# Interface mutations in a minibinder against a RelE family toxin

The binder covers a helical face and an adjoining strand of the RelE family toxin from an Actinomycetes toxin-antitoxin system. This surface combines several phenylalanines with acidic and basic side chains. The 86-residue minibinder meets it mainly through helices 3 and 4 and the loop between them.

Target sequence: MIRGFGFHPEARAEFFADVEWYDERELGVGARFEIAVREAIDAAVDSPDSWGVWPGWERSPAVRSKRVNGFPYRVVYFVTGEQLAVVAIAYAKRRPGYWRERINP

Starting binder: GNLSEEEVRKLARKIVKIGQDESKTAEEFAEDMMPVVREILEGTDLTNREFFKIMLEEWNEHNPMGNIRGVFAFLRAITEVKRQLQ

Computed backbone of the complex, before any changes:
Amino acid sequence: MIRGFGFHPEARAEFFADVEWYDERELGVGARFEIAVREAIDAAVDSPDSWGVWPGWERSPAVRSKRVNGFPYRVVYFVTGEQLAVVAIAYAKRRPGYWRERINP
Amino acid sequence: GNLSEEEVRKLARKIVKIGQDESKTAEEFAEDMMPVVREILEGTDLTNREFFKIMLEEWNEHNPMGNIRGVFAFLRAITEVKRQLQ
Repeated sequence: MIRGFGFHPEARAEFFADVEWYDERELGVGARFEIAVREAIDAAVDSPDSWGVWPGWERSPAVRSKRVNGFPYRVVYFVTGEQLAVVAIAYAKRRPGYWRERINP
Repeated sequence: GNLSEEEVRKLARKIVKIGQDESKTAEEFAEDMMPVVREILEGTDLTNREFFKIMLEEWNEHNPMGNIRGVFAFLRAITEVKRQLQ
């Protein structure tokens, strides 16, 4: 049972930058992105083992991702104990696995 | 605006602390954050980018892994307060 969830500082910064980016492009899209990310995180919290392991990731902890519906992003997370940690809100065109260094700190 | 940078950072830290209360829902966080968000917005002319930068710095210092519910509550609060101030 997940009882707490963290937001890695770099993932949090990415999220705010993307919200701003969408709001600059079209009124209301940042709010829809925010909602879609929240729903993806809620899905990961509700069923932390149900979403796919990051391709090629074979170390502990398992790193998984949940698609952000309607946007080309994935919530990248892992679970430690009863806590879920979001380590990236990863845009599809970013280099795959750019967030790897966030797992060890 | 009539608020100094130091006063704004104290208020931002209060927002971070509101989101740390494990006994509350995200809706309750947003309601508690709104008066503080309003005080900042009425006392300054910060852009969203500037406000977000201050908030990110305060989270990184005082709650570095951050409560996800607090982050979303802040975004809801700033949206609602700005709507009210129109």

All structures and binding effects here are model predictions, and experiments might show otherwise. Each mutant is made from and compared with the baseline, the best design up to that point.

## I68D

Binder loop residue I68 pairs with the backbone of target F5 and touches G6, F7, I41 and V86. Changing it to aspartate enhances predicted binding, and the mutant becomes the baseline.

D68 keeps the pairing, hydrogen bonds to the target F7 backbone and forms a salt bridge with target R12. These polar bonds apparently outweigh the loss of the I41 and V86 contacts and of a backbone bond from binder G66.

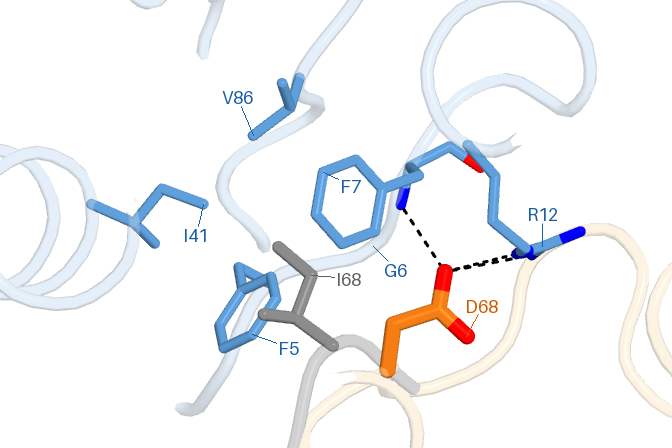
I68D is shown with the old side chain in gray, the new one in orange, and target F5, G6, F7, R12, I41 and V86 in blue. Dashes in these pictures mark polar contacts in a single prediction; the description keeps to bonds found in a majority of the models.

## T79R

T79, on binder helix 4, has no lasting contact with the target. The T79R variant is predicted to bind far better and is carried forward.

The arginine lies against target A31 and forms salt bridges with D23 and E34. Its length and charge probably recruit an acidic patch that threonine cannot reach.

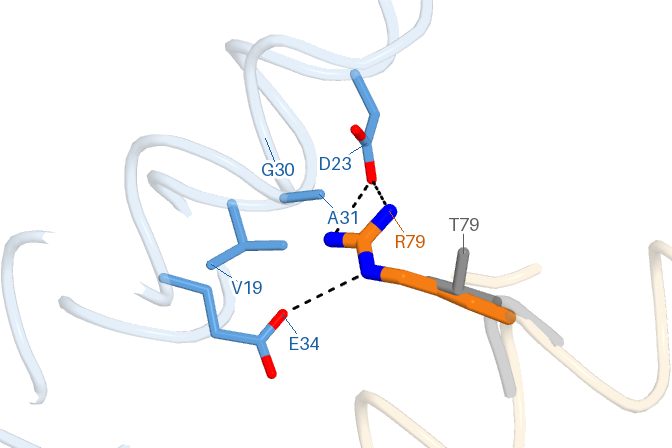
T79R is shown with target D23, A31 and E34.

## D68M

Methionine replaces binder D68, which bonds to the target strand and R12. Versus the baseline, this variant is expected to be much the weaker binder.

M68 retains the pairing with target F5 and reaches I41, but loses aspartate's bonds to F7 and R12. Hydrophobic contact seems a poor substitute for them.

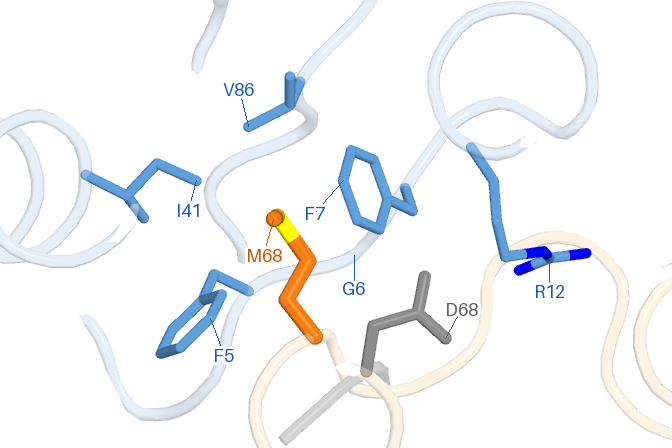
D68M is shown with target F5, F7, R12 and I41.

## F52Y+L56F+L75I

On binder helix 3, F52 touches target F16, and L56 touches R12, A13 and F16. On helix 4, L75 meets target F15, F16 and E34. Changing all three greatly impairs predicted binding.

Y52 shifts to target E20, F56 loses R12, and I75 adds V19. Binder R79 also loses its salt bridge to target E34. Altered packing around F16 may be responsible, but no single mutation can be blamed.

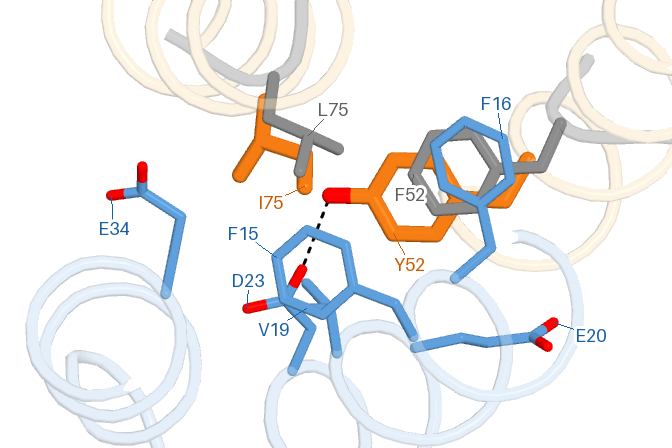
L75I and F52Y are shown with target F15, F16, V19, E20 and E34.

## R69G

R69, early in binder helix 4, rests against target F5. The R69G variant is predicted to bind worse.

Glycine only grazes F5. The cost probably comes from uncovering that ring, and perhaps from a more flexible helix.

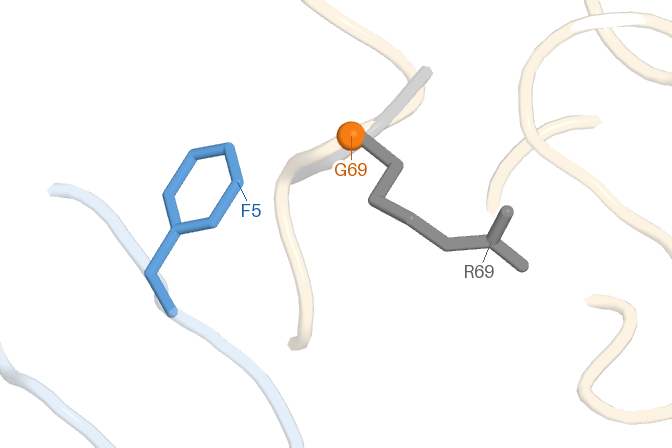
R69G is shown with target F5.

## R79M

Binder R79, which bridges target D23 and E34 and touches A31, becomes methionine. Against the baseline, the mutant is modelled as a far weaker binder.

M79 still touches A31 but forms neither salt bridge, suggesting that a long side chain needs positive charge to be useful here.

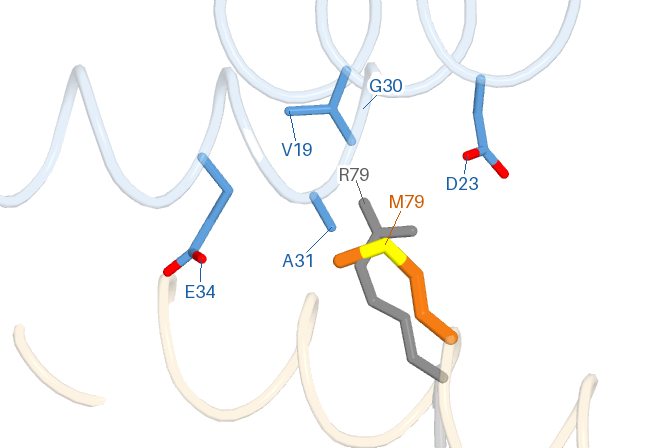
R79M is shown with target D23, A31 and E34.

## L75V

Binder L75, in contact with target F15, F16 and E34, is shortened to valine. The computed effect on binding is impairment.

V75 has the same partners, and binder R76 gains a salt bridge to target E34, so the contacts do not explain the decline. A short, branched side chain may fill the space less well or suit the helix less.

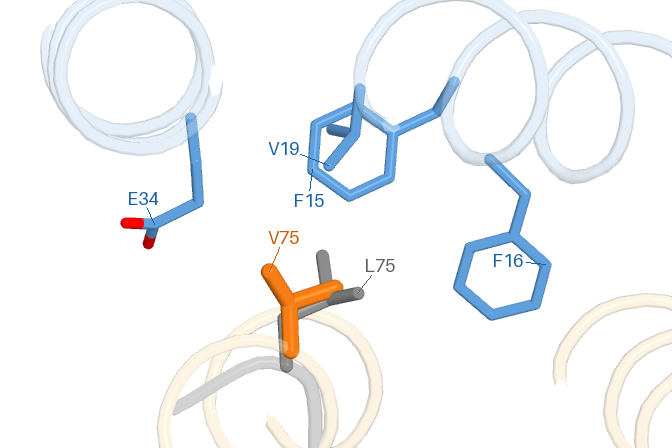
L75V is shown with target F15, F16, V19 and E34.

## L75R

The same binder leucine, beside target F15, F16 and E34, becomes arginine. This variant is predicted to bind about as well, and the baseline keeps leucine.

R75 preserves those contacts, adds target V19 and forms a salt bridge with E34. Its long aliphatic stem plausibly stands in for leucine, while the cost of partly burying a charge may cancel the gains.

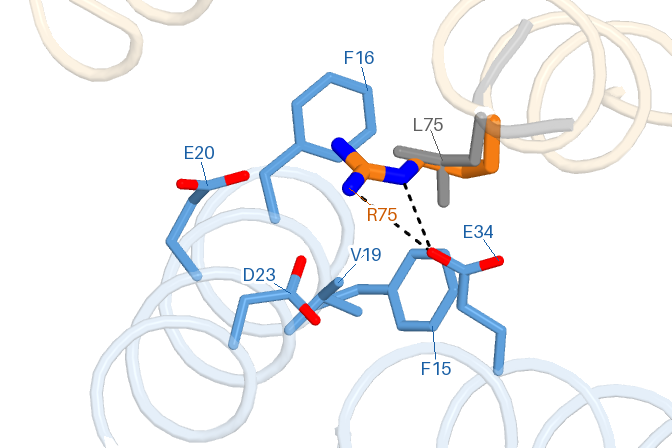
L75R is shown with target F15, F16, V19 and E34.

## L56K

Lysine replaces binder L56, which nestles against target R12, A13 and F16. Relative to the baseline, the mutant is expected to bind far more weakly.

Of these partners, K56 keeps only A13. A positive charge is probably unwelcome between the target's arginine and aromatic ring.

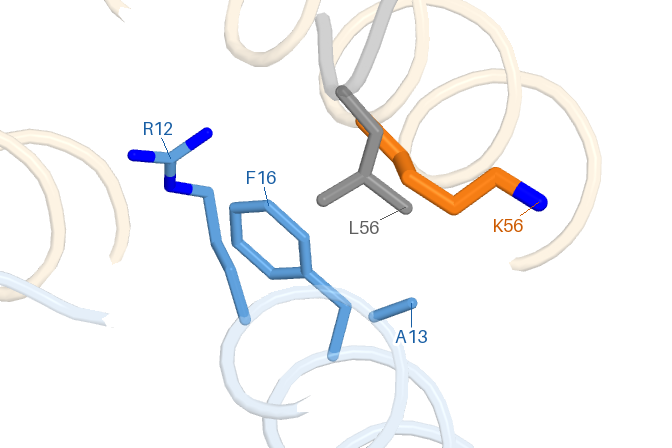
L56K is shown with target R12, A13 and F16.

## D68K

Lysine reverses the charge of binder D68, the partner of the target strand and R12. Predicted binding is impaired.

K68 touches target F5 but loses the backbone bonds and the R12 salt bridge. A new bridge to target D42 may partly compensate, which could explain a milder penalty than with methionine.

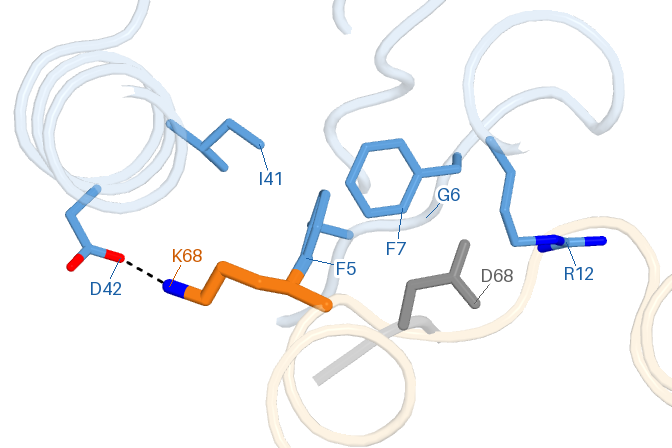
D68K is shown with target F5, F7, R12 and D42.

## R76P

R76, within binder helix 4, makes no persistent target contact. The R76P variant is predicted to bind far worse.

P76 only brushes target E34, and the contacts offer little explanation. Proline lacks the backbone hydrogen that a helix needs, so it likely distorts the segment carrying binder F72, L75 and R79.

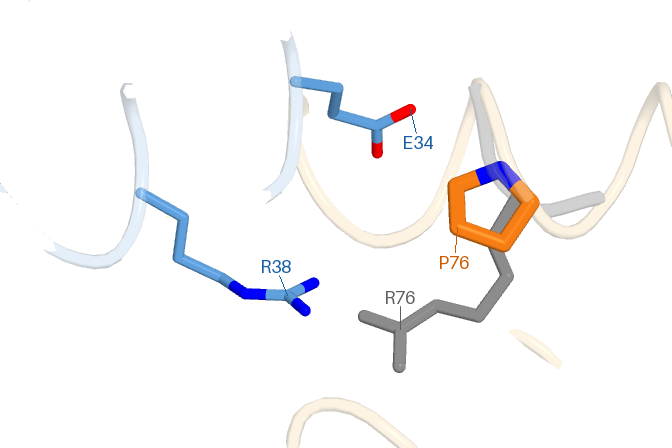
R76P is shown with target E34 and R38.

## N48A

N48, on binder helix 3, lightly touches target E20 and is replaced by alanine. The mutant is modelled as about equal to the baseline and is not kept.

A48 has no stable contact with the target. The original interaction seems too marginal to matter in this background.

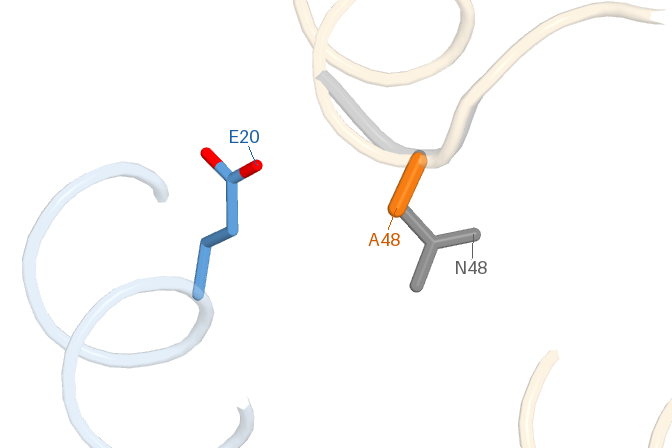
N48A is shown with target E20.

## F52N

Binder F52, which leans on target F16, is changed to asparagine. What follows is weaker predicted binding.

N52 still meets F16, so no partner is lost. The smaller, polar side chain may simply cover the ring less well.

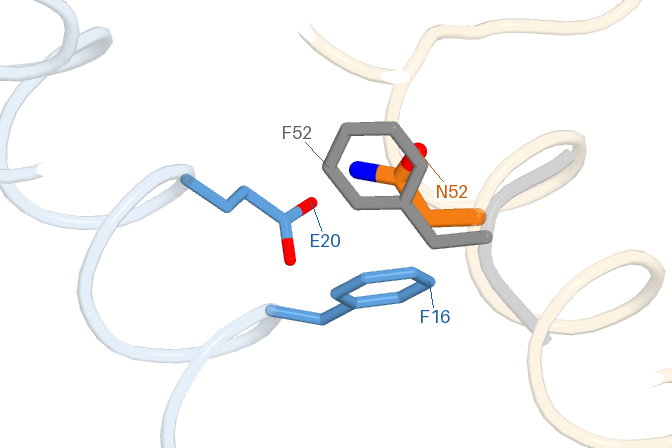
F52N is shown with target F16 and E20.

## A26E+F52D+W59M

A26, on binder helix 2, has no regular target partner, while on helix 3, F52 touches target F16 and W59 touches R12. The triple variant is predicted to bind better and becomes the baseline.

E26 forms a salt bridge with target R38, M59 contacts both R12 and F16, and binder N48 gains a hydrogen bond to target E20. D52 touches F16 and E20, placing like charges close together. The mutations cannot be credited separately, and gains elsewhere could be masking a cost at position 52.

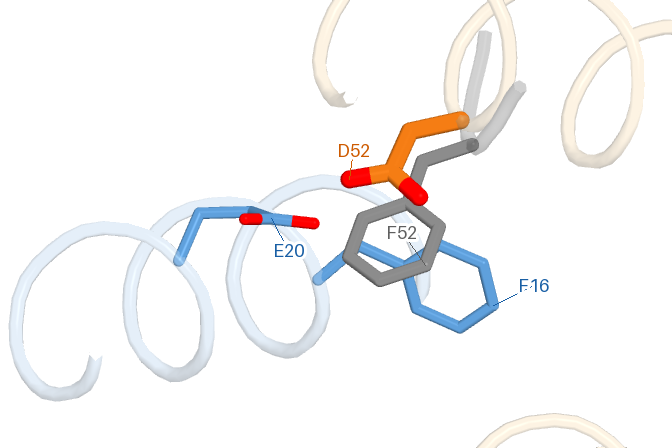
F52D is shown with target F16 and E20.

## M55S

Serine replaces M55, a binder helix 3 residue at the fringe of target F16. Versus the new baseline, this variant is expected to be the weaker binder.

S55 no longer engages the target. So little direct contact is lost that methionine may matter mainly by supporting neighboring binder side chains.

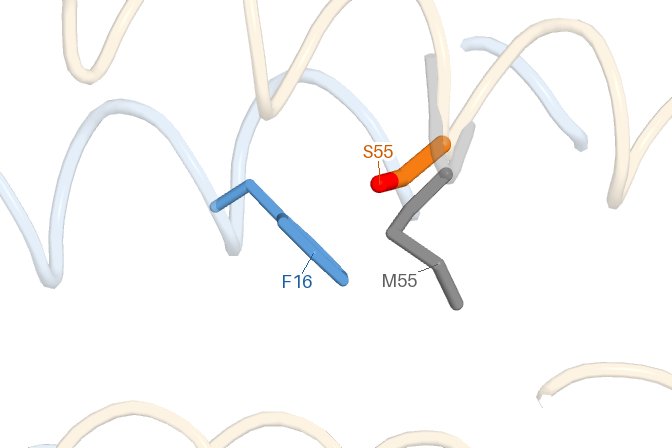
M55S is shown with target F16.

## M59K

Binder M59, lying against target R12 and F16, is changed to lysine. The modelled result is impaired binding.

K59 loses that packing and brings its positive charge near R12, where repulsion is likely. Binder D52 gains a salt bridge to R12, apparently too little to compensate, and binder N48 loses its hydrogen bond to target E20.

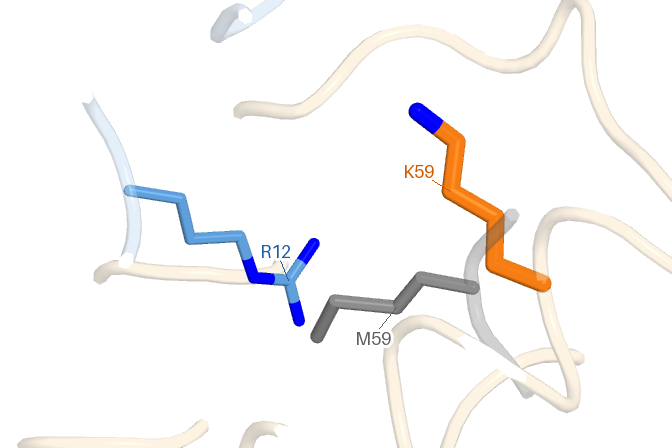
M59K is shown with target R12, with the old binder laid onto the new pose.

## L56I+D68M+V71L

Binder L56 touches target R12, A13 and F16, and D68 bonds to the target strand and R12. V71, on binder helix 4, sits among target F7, R12, F15 and F16. The combined variant is predicted to bind far worse.

I56 loses R12, M68 loses the backbone bonds and salt bridge, and L71 loses F7 and F16. D68M alone is strongly unfavorable in an earlier baseline and probably contributes, but the shares of the other mutations are unresolved.

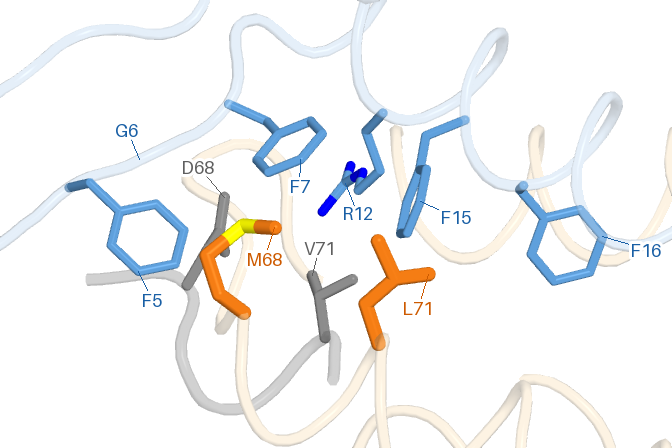
D68M and V71L are shown with target F5, F7, R12, F15 and F16.

## A26E+F52D+W59M+I68D+T79R

The best design carries these five mutations. It is predicted to bind far better than the starting binder, and its interface is modelled with confidence.

Final binder: GNLSEEEVRKLARKIVKIGQDESKTEEEFAEDMMPVVREILEGTDLTNREFDKIMLEEMNEHNPMGNDRGVFAFLRAIREVKRQLQ

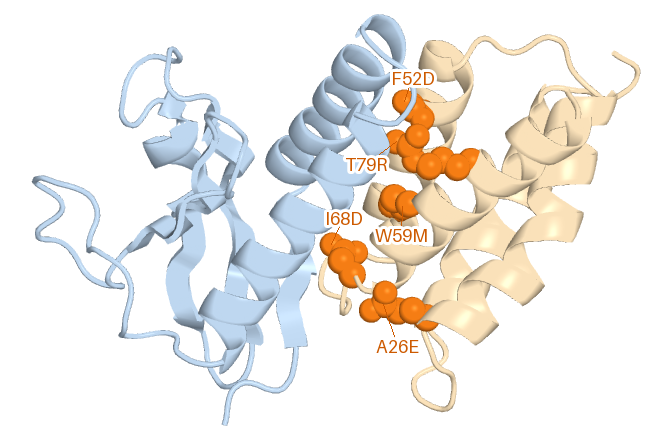
The whole final complex is shown with the target in pale blue, the binder in pale orange, and side chains that differ from the start as orange spheres.

The predictions favor a hydrophobic center flanked by charges complementary to the target. The clearest preferences are aspartate at binder position 68, engaging target R12 and the strand backbone, and arginine at 79, spanning target D23 and E34. Glutamate at 26, opposite target R38, is supported only as part of a combination, as are D52 and M59.

In the center, binder L56, M59, V71, F72 and L75 cover the target's phenylalanines, and the models prefer keeping M55 and R69 to shortening them. Position 75 appears to need reach, accepting leucine or arginine more readily than valine. The predictions argue against lysine at 56, 59 or 68 around target R12, against trading the salt bridges at 68 or 79 for hydrophobic contact, and against proline within helix 4.